Target, an acyl carrier protein from Bacteroidota: MKENEKYSQLKNIVAAYLPEDIKVDSITENSDFTGELNINSANLVDIVLDLEDAFDIRLENEDMDRMKTVGDALRIINAKLVE

Starting antibody Fv: VH: QVQLVESGGGVVQPGRSLRLSCAASGFTLSDYFIHWVRQAPGKGLEWVALISTSGKHTYYADSVKGRFTISRDNSKNTVYLQVNTLRAEDTALYYCARLPVYLGDKVLSDDSYWGQGTLVTVSS VL: QSVLTQPPSVSAAPGQMVTISCSGSSSNSGLDILSWYQHLPGTAPKLLIYDINKRPSGIPDRFSGSKSGTSVTLGITGLQTGDEADYYCGTALGPGSIWVFGGGTKLTVL

The site was largely helical. Target Asn40 to Asn43 and the acidic Asp46 and Asp50 faced heavy CDR-H1 and CDR-H2, while a hydrophobic patch of target Leu44, Val45, Val48 and Met64 faced heavy CDR-H3. Numbering is sequential along each chain, and residues not labelled heavy or light belong to the target.

All structures and binding outcomes were computed, and none was measured. Each trial was built on and compared with the template, the best design up to that point.

## Trial 1

Heavy Ser52Gln + heavy Tyr59Phe replaced a serine hydrogen-bonded to target Asp46 and a tyrosine that grazed Leu49. When these mutations were made, predicted binding was far poorer. Heavy Phe59 packed against Leu49, but heavy Gln52 lost the bond to Asp46, and heavy Ser54 lost its bonds there too. The longer glutamine probably disrupted a close-fitting ring of hydroxyls around that carboxylate.

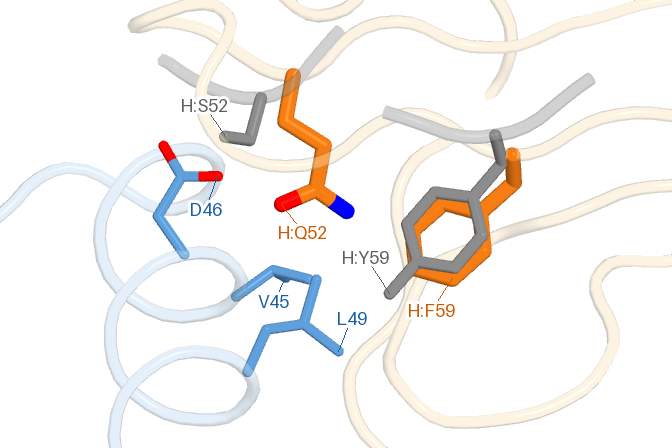
Heavy Ser52Gln + heavy Tyr59Phe near target Val45, Asp46 and Leu49, with old side chains gray, new ones orange and target residues blue. Here and below, any dashes link polar atoms that lie close in one sampled model; the discussion ignores those that don't recur across predictions.

## Trial 2

Heavy Thr53Trp + heavy Gly104Ser + light Gly96Arg altered a threonine bonded to target Asn43 and Asp46, and two glycines with marginal contacts. With these installed, the binder was predicted to be far inferior. Heavy Ser104 met Met64 and Asp65, and light Arg96 formed a salt bridge with Glu52, but heavy Trp53 kept only packing against Ala42. Losing the threonine's hydrogen bonds likely outweighed the gains.

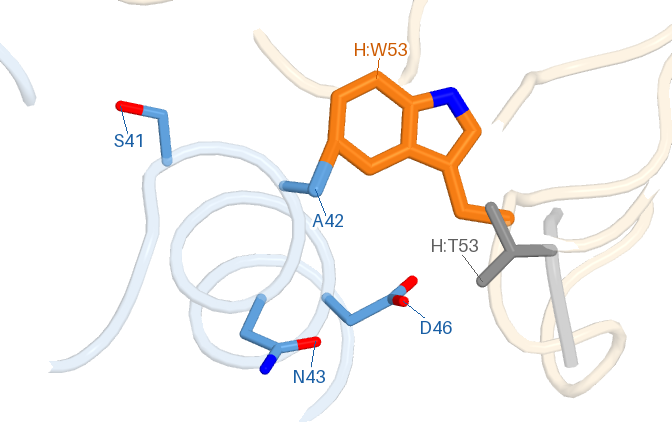
Heavy Thr53Trp near target Ala42, Asn43 and Asp46, with the old binder overlaid on the new pose.

## Trial 3

Heavy Tyr59Phe + heavy Val101Ala changed the tyrosine at the edge of target Leu49 and a valine resting on Ser41. Once the binder acquired them, the modelled complex was less stable. Heavy Phe59 again reached Leu49, but heavy Ala101 made no lasting contact, and heavy Thr53 no longer packed against Asn43. Alanine was probably too short to cover Ser41.

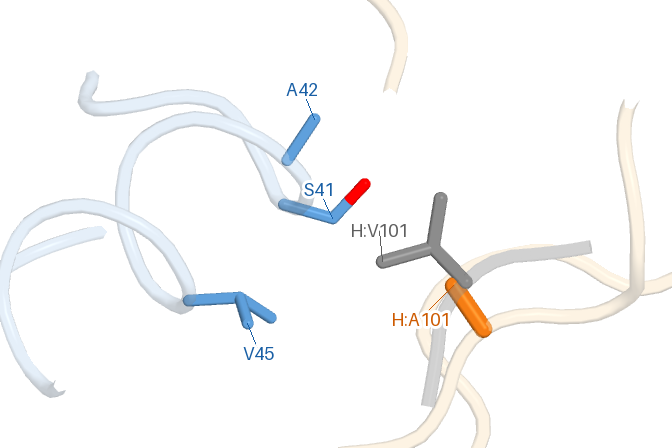
Heavy Val101Ala near target Ser41, Ala42 and Val45.

## Trial 4

Heavy Lys56Arg + heavy Tyr102Leu + light Gly96Arg replaced three peripheral residues, the lysine brushing target Asp50 and the others Val45. For this variant, predicted affinity improved, and it became the template. Heavy Arg56 formed a salt bridge with Asp50 and a hydrogen bond to Tyr17. Light Arg96 paired with Glu52, although it lay near the like-charged Arg58, and heavy Leu102 remained peripheral. The two new salt bridges plausibly supplied the gain.

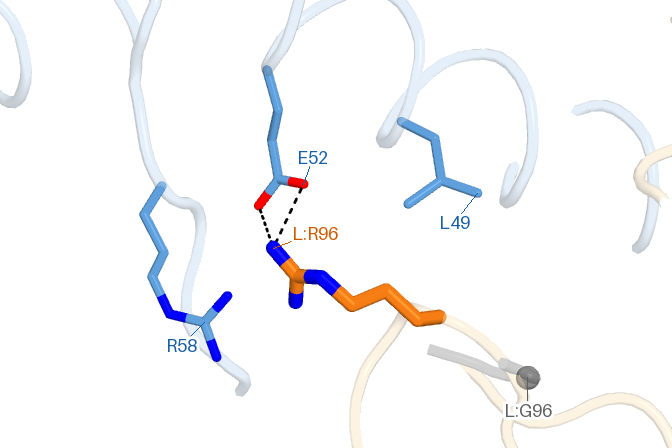
Light Gly96Arg near target Leu49, Glu52 and Arg58, with the old binder overlaid on the new pose.

## Trial 5

Heavy Asp31Gly + heavy Tyr32Leu + heavy Asp105Glu changed, respectively, a backbone hydrogen-bond partner of target Asn40, a tyrosine skimming Ala42, and an aspartate bonded to Asn61 but close to Asp65. With these changes, binding was expected to be far poorer. Heavy Gly31 and Leu32 made only faint contact, and heavy Glu105 made no steady contact. Losing hydrogen bonds at both ends of the site may have been responsible.

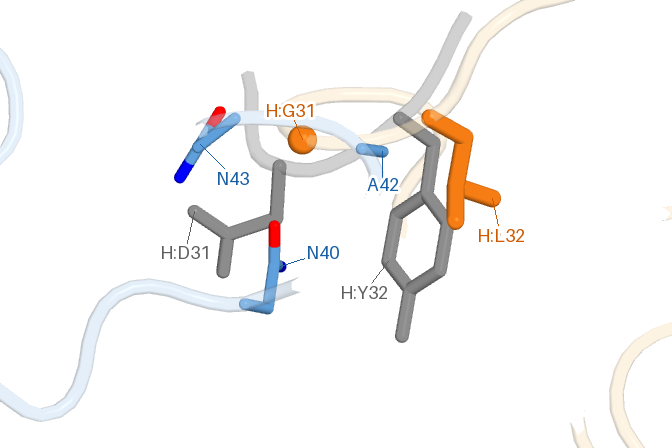
Heavy Asp31Gly + heavy Tyr32Leu near target Asn40, Ala42 and Asn43.

## Trial 6

Heavy Asp31Asn + heavy Asp105Asn neutralized the aspartates bonded to target Asn40 and Asn61. With both amides installed, the binder was predicted to be about equivalent, and the template was retained. Heavy Asn31 lost the bond to Asn40, while heavy Asn105 bonded to Asp65 in place of Asn61. Relief of charge repulsion may have offset the loss.

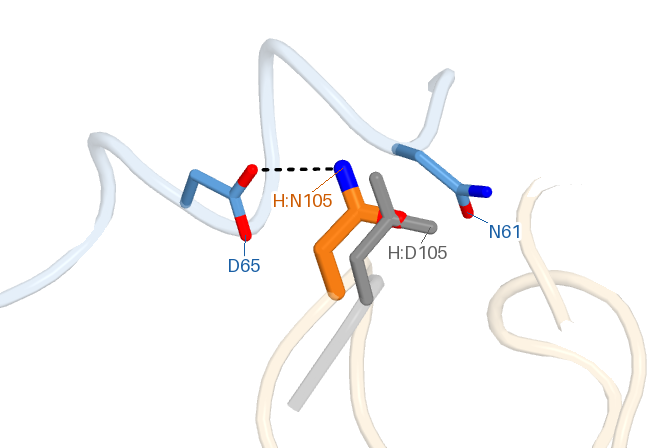
Heavy Asp105Asn near target Asn61 and Asp65.

## Trial 7

Heavy Leu103Phe + light Arg96Lys altered the leucine on target Leu44, Val45 and Met64, and the arginine paired with Glu52. The resulting complex was predicted to be about as stable as before, and the template was unchanged. Heavy Phe103 also reached Val48, and light Lys96 kept both the salt bridge and the proximity to Arg58. Heavy Phe33 lost its packing on Leu49, so gains and losses may have cancelled.

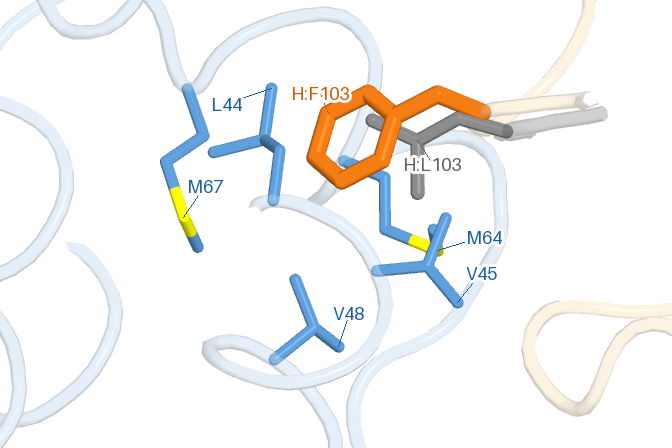
Heavy Leu103Phe near target Leu44, Val45, Val48, Met64 and Met67.

## Trial 8

Heavy Tyr32Ile + heavy Gly104Thr + heavy Ser109Val replaced a tyrosine grazing target Ala42, a glycine grazing Asn61, Met64 and Asp65, and a serine without steady contact. For this variant, computed affinity declined. None of the new residues held onto the target, and heavy Val101 left Ser41. The β-branched side chains may have shifted CDR-H3.

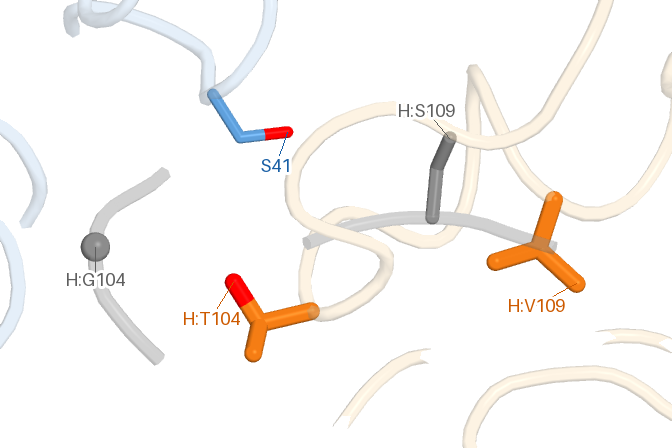
Heavy Gly104Thr + heavy Ser109Val with target Ser41, the old binder overlaid on the new pose.

## Trial 9

Heavy Leu103Trp + heavy Asp105Gly changed the leucine on the target's hydrophobic patch and the aspartate bonded to Asn61 beside Asp65. When both were made, predicted binding was better, giving a new template. Heavy Trp103 covered Leu44, Val45, Val48, Met64 and Met67 and hydrogen-bonded to the Met64 backbone. Heavy Gly105 bonded to Asn61 through its own backbone, with no charge to repel Asp65. The indole probably suited the patch by combining a broad nonpolar face with a hydrogen-bond donor, although neither mutation was tested alone.

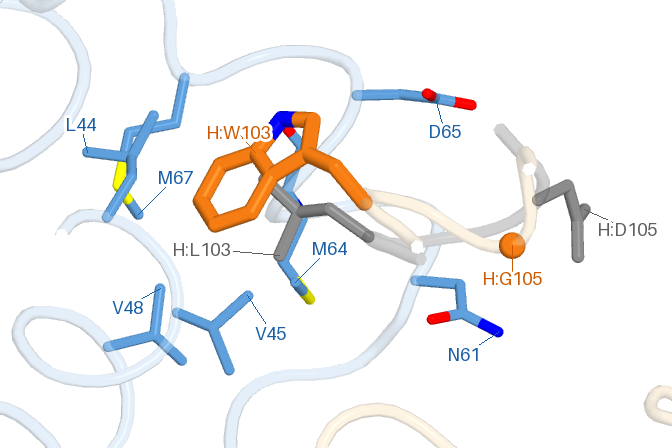
Heavy Leu103Trp + heavy Asp105Gly near target Leu44, Val45, Val48, Asn61, Met64, Asp65 and Met67.

## Trial 10

Heavy Gly104Ala + light Arg96Leu replaced the glycine skimming target Met64 and Asp65, and the arginine that touched Leu49 and paired with Glu52 near Arg58. With these installed, the binder was predicted to be superior and became the template. Heavy Ala104 packed against Met64 and Asp65. Light Leu96 kept the Leu49 contact, shedding both the salt bridge and the repulsion. The methyl group may have filled a small gap, and the salt bridge may have been worth little so close to Arg58.

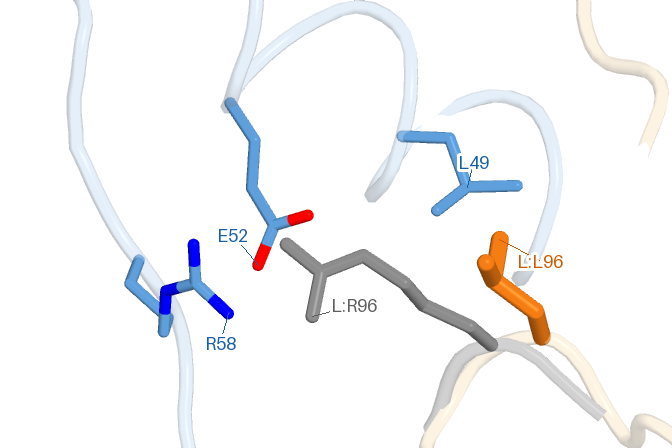
Light Arg96Leu near target Leu49, Glu52 and Arg58.

## Trial 11

Heavy Arg56Trp + heavy His57Asn altered both partners of target Asp50, of which the arginine also bonded to Tyr17 and the histidine rested on Leu49. Once the binder acquired them, the modelled complex was far less stable. Heavy Asn57 kept the histidine's contacts and added a bond to Asp46, whereas heavy Trp56 only brushed Asp50 and Asp53. The loss of the arginine's salt bridge and hydrogen bond was the likelier cause.

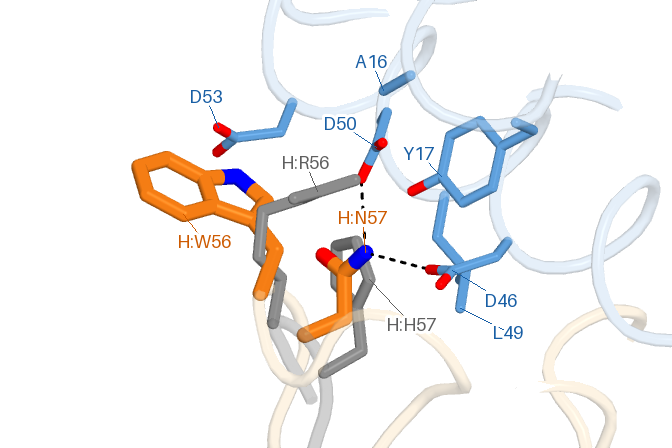
Heavy Arg56Trp + heavy His57Asn near target Tyr17, Asp46, Leu49, Asp50 and Asp53.

## Trial 12

Heavy Asp31Ser + heavy His57Lys changed an aspartate bonded to target Asn40 and Asn43, and the histidine on Leu49 and Asp50. For this variant, predicted affinity declined. Heavy Ser31 kept only the backbone bond to Asn40. Heavy Lys57 stayed on Leu49 but traded Asp50 for a salt bridge with Asp53, which apparently did not repay the two lost hydrogen bonds.

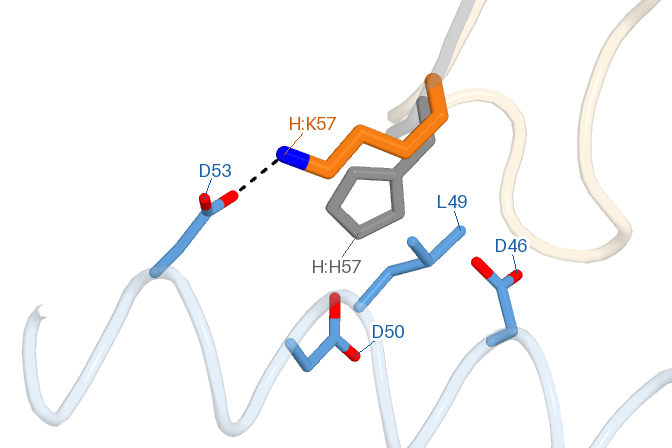
Heavy His57Lys near target Leu49, Asp50 and Asp53.

## Trial 13

Heavy Phe33Leu + heavy Thr53Ser trimmed side chains that packed against target Ala42 and, respectively, Val45 and Asn43. With these mutations made, binding was expected to be far poorer. Heavy Leu33 touched only Ala42, and heavy Ser53 kept the threonine's hydrogen bonds but none of its packing. Heavy Asp31 also lost its bond to Asn43. Nonpolar contact around Ala42 therefore appeared to matter alongside hydrogen bonding.

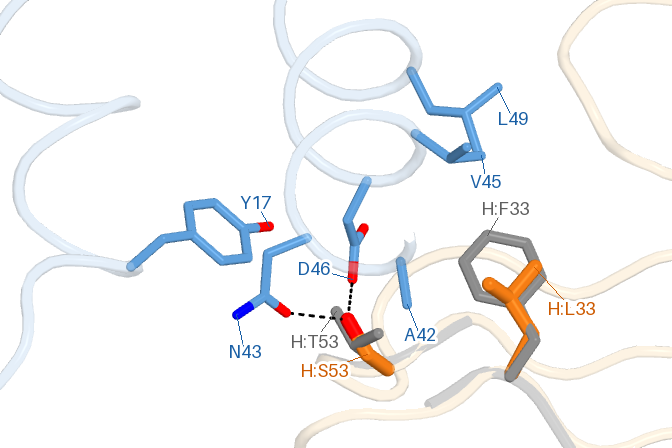
Heavy Phe33Leu + heavy Thr53Ser near target Ala42, Asn43, Val45 and Asp46.

## Trial 14

Heavy Ser54Asn + heavy Ala104Ile enlarged a serine that touched target Tyr17 and bonded to Asp46, and the alanine on Met64 and Asp65. With both installed, the binder was predicted to be far inferior. Heavy Asn54 bonded to Tyr17 but released Asp46. Heavy Ile104 packed against Asn61 instead, and heavy Gly105 lost its bond to that residue. Both positions seemed too confined for these larger side chains.

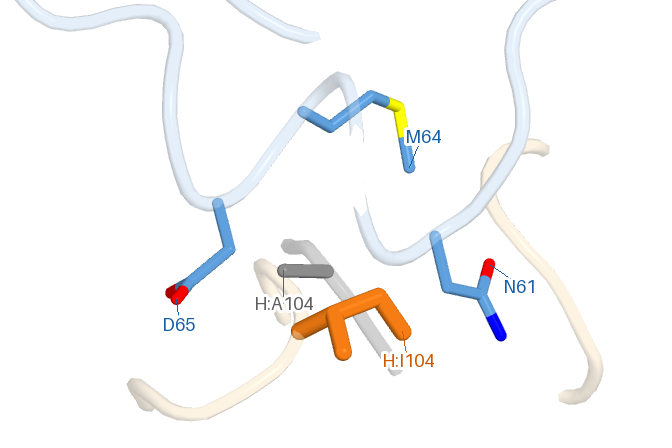
Heavy Ala104Ile near target Asn61, Met64 and Asp65.

## Trial 15

Heavy Arg56Lys + heavy Ala104Gly restored two starting residues in place of the arginine on target Tyr17 and Asp50 and the alanine on Met64 and Asp65. The resulting complex was computed to be less stable. Both restored residues made only slight contact. Positive charge alone seemed insufficient at heavy position 56, although the missing methyl group could also have contributed.

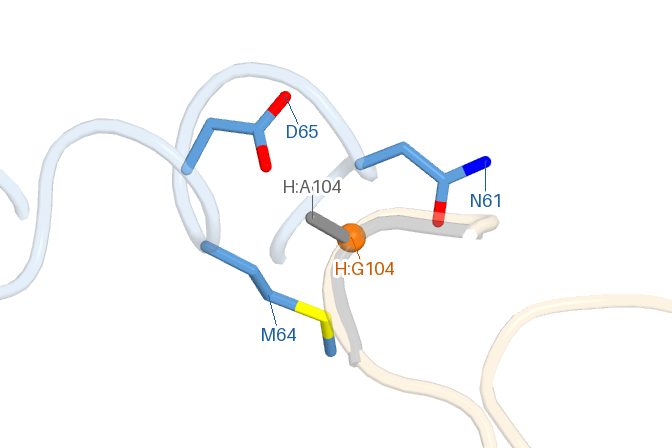
Heavy Ala104Gly near target Asn61, Met64 and Asp65.

## Trial 16

Heavy His57Arg + heavy Trp103Tyr + light Pro95Phe changed the histidine on target Leu49 and Asp50, the tryptophan on the hydrophobic patch, and a proline grazing Val45 and Met64. For this variant, modelled affinity declined. Heavy Arg57 formed salt bridges with Asp50 and Asp53, heavy Tyr103 preserved the tryptophan's contacts, and light Phe95 packed against Val48, Leu49 and Met64. However, heavy Ser52 and Ser54 each lost a hydrogen bond to Asp46, which probably outweighed these additions.

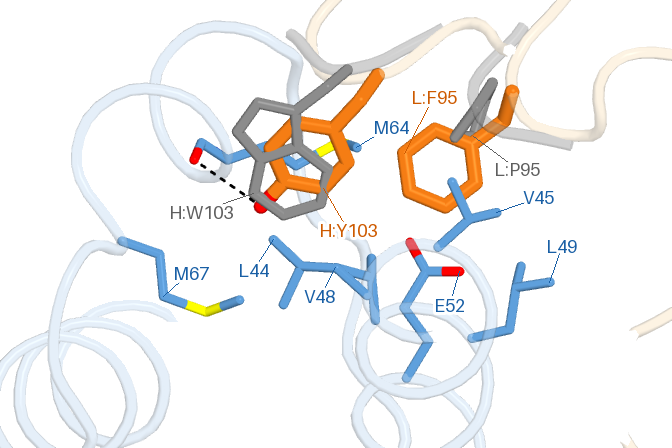
Heavy Trp103Tyr + light Pro95Phe near target Leu44, Val45, Val48, Leu49 and Met64.

## Trial 17

Heavy Asp31Leu + heavy Thr53Ile put nonpolar residues in place of an aspartate bonded to target Asn40 and Asn43 and a threonine bonded to Asn43 and Asp46. When these were made, predicted binding was far poorer. Heavy Leu31 made little contact. Heavy Ile53 kept the packing and the backbone bond to Asp46 but had no hydroxyl to offer. Asn43 lost both hydrogen-bond partners, a likely source of the penalty.

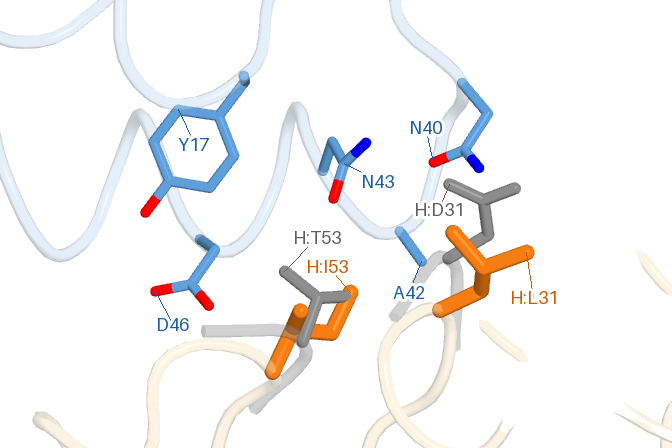
Heavy Asp31Leu + heavy Thr53Ile near target Asn40, Ala42, Asn43 and Asp46.

## Trial 18

Heavy Phe33Trp + heavy Ala104Val enlarged the phenylalanine on target Ala42 and Val45 and the alanine on Met64 and Asp65. With these installed, the binder was predicted to be far inferior. Heavy Trp33 added Leu49 packing and a bond to the Ala42 backbone, while heavy Val104 shifted from Asp65 to Asn61. As in trial 14, heavy Gly105 lost its bond to Asn61 and heavy Asp31 its bond to Asn43. This suggested crowding at heavy position 104, though the tryptophan may have shared the cost.

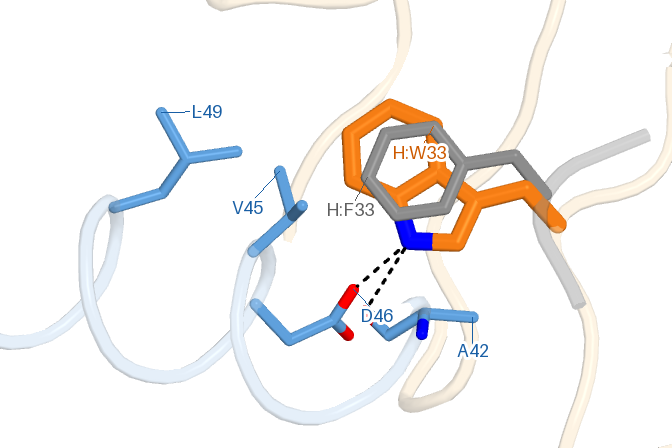
Heavy Phe33Trp near target Ala42, Val45, Asp46 and Leu49.

## Best design and target preferences

The best design came from trial 10 and carried heavy Lys56Arg + Tyr102Leu + Leu103Trp + Gly104Ala + Asp105Gly, together with light Gly96Leu. It was predicted to bind far better than the starting Fv, with a confidently modelled interface.

Its sequence: VH: QVQLVESGGGVVQPGRSLRLSCAASGFTLSDYFIHWVRQAPGKGLEWVALISTSGRHTYYADSVKGRFTISRDNSKNTVYLQVNTLRAEDTALYYCARLPVLWAGKVLSDDSYWGQGTLVTVSS VL: QSVLTQPPSVSAAPGQMVTISCSGSSSNSGLDILSWYQHLPGTAPKLLIYDINKRPSGIPDRFSGSKSGTSVTLGITGLQTGDEADYYCGTALGPLSIWVFGGGTKLTVL

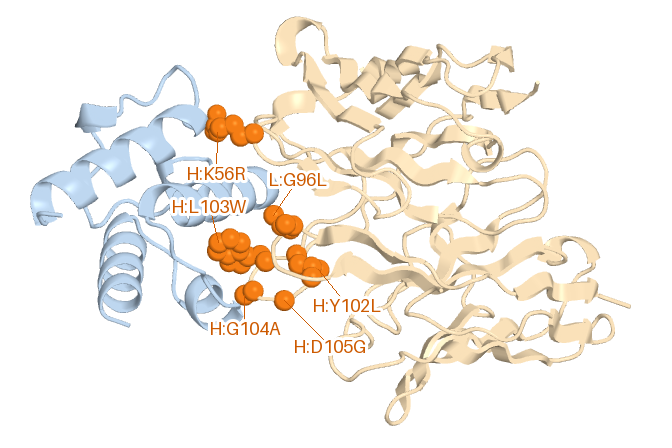
The whole final complex, with the target pale blue, the binder pale orange and side chains that differ from the start as orange spheres.

The predictions favored small hydroxyl residues around target Asp46: heavy Ser52, Thr53 and Ser54, with threonine supplying both hydrogen bonds and packing. Beside them, they favored heavy Arg56 and His57 on Asp50, heavy Asp31 at Asn40 and Asn43, and heavy Phe33 and Val101 around Ala42. On the hydrophobic patch they favored a large aromatic with a hydrogen-bond donor, heavy Trp103, followed by the small, uncharged heavy Ala104 and Gly105. Light Leu96 covered Leu49 without placing a positive charge near Arg58.

The predictions disfavored bulkier residues around Asp46, reduced packing near Ala42, and β-branched residues at heavy position 104. Extra contacts at the rim did not rescue variants that lost hydrogen bonds to Asp46. Because mutations were always tested in combination, these preferences for individual positions remained inferences.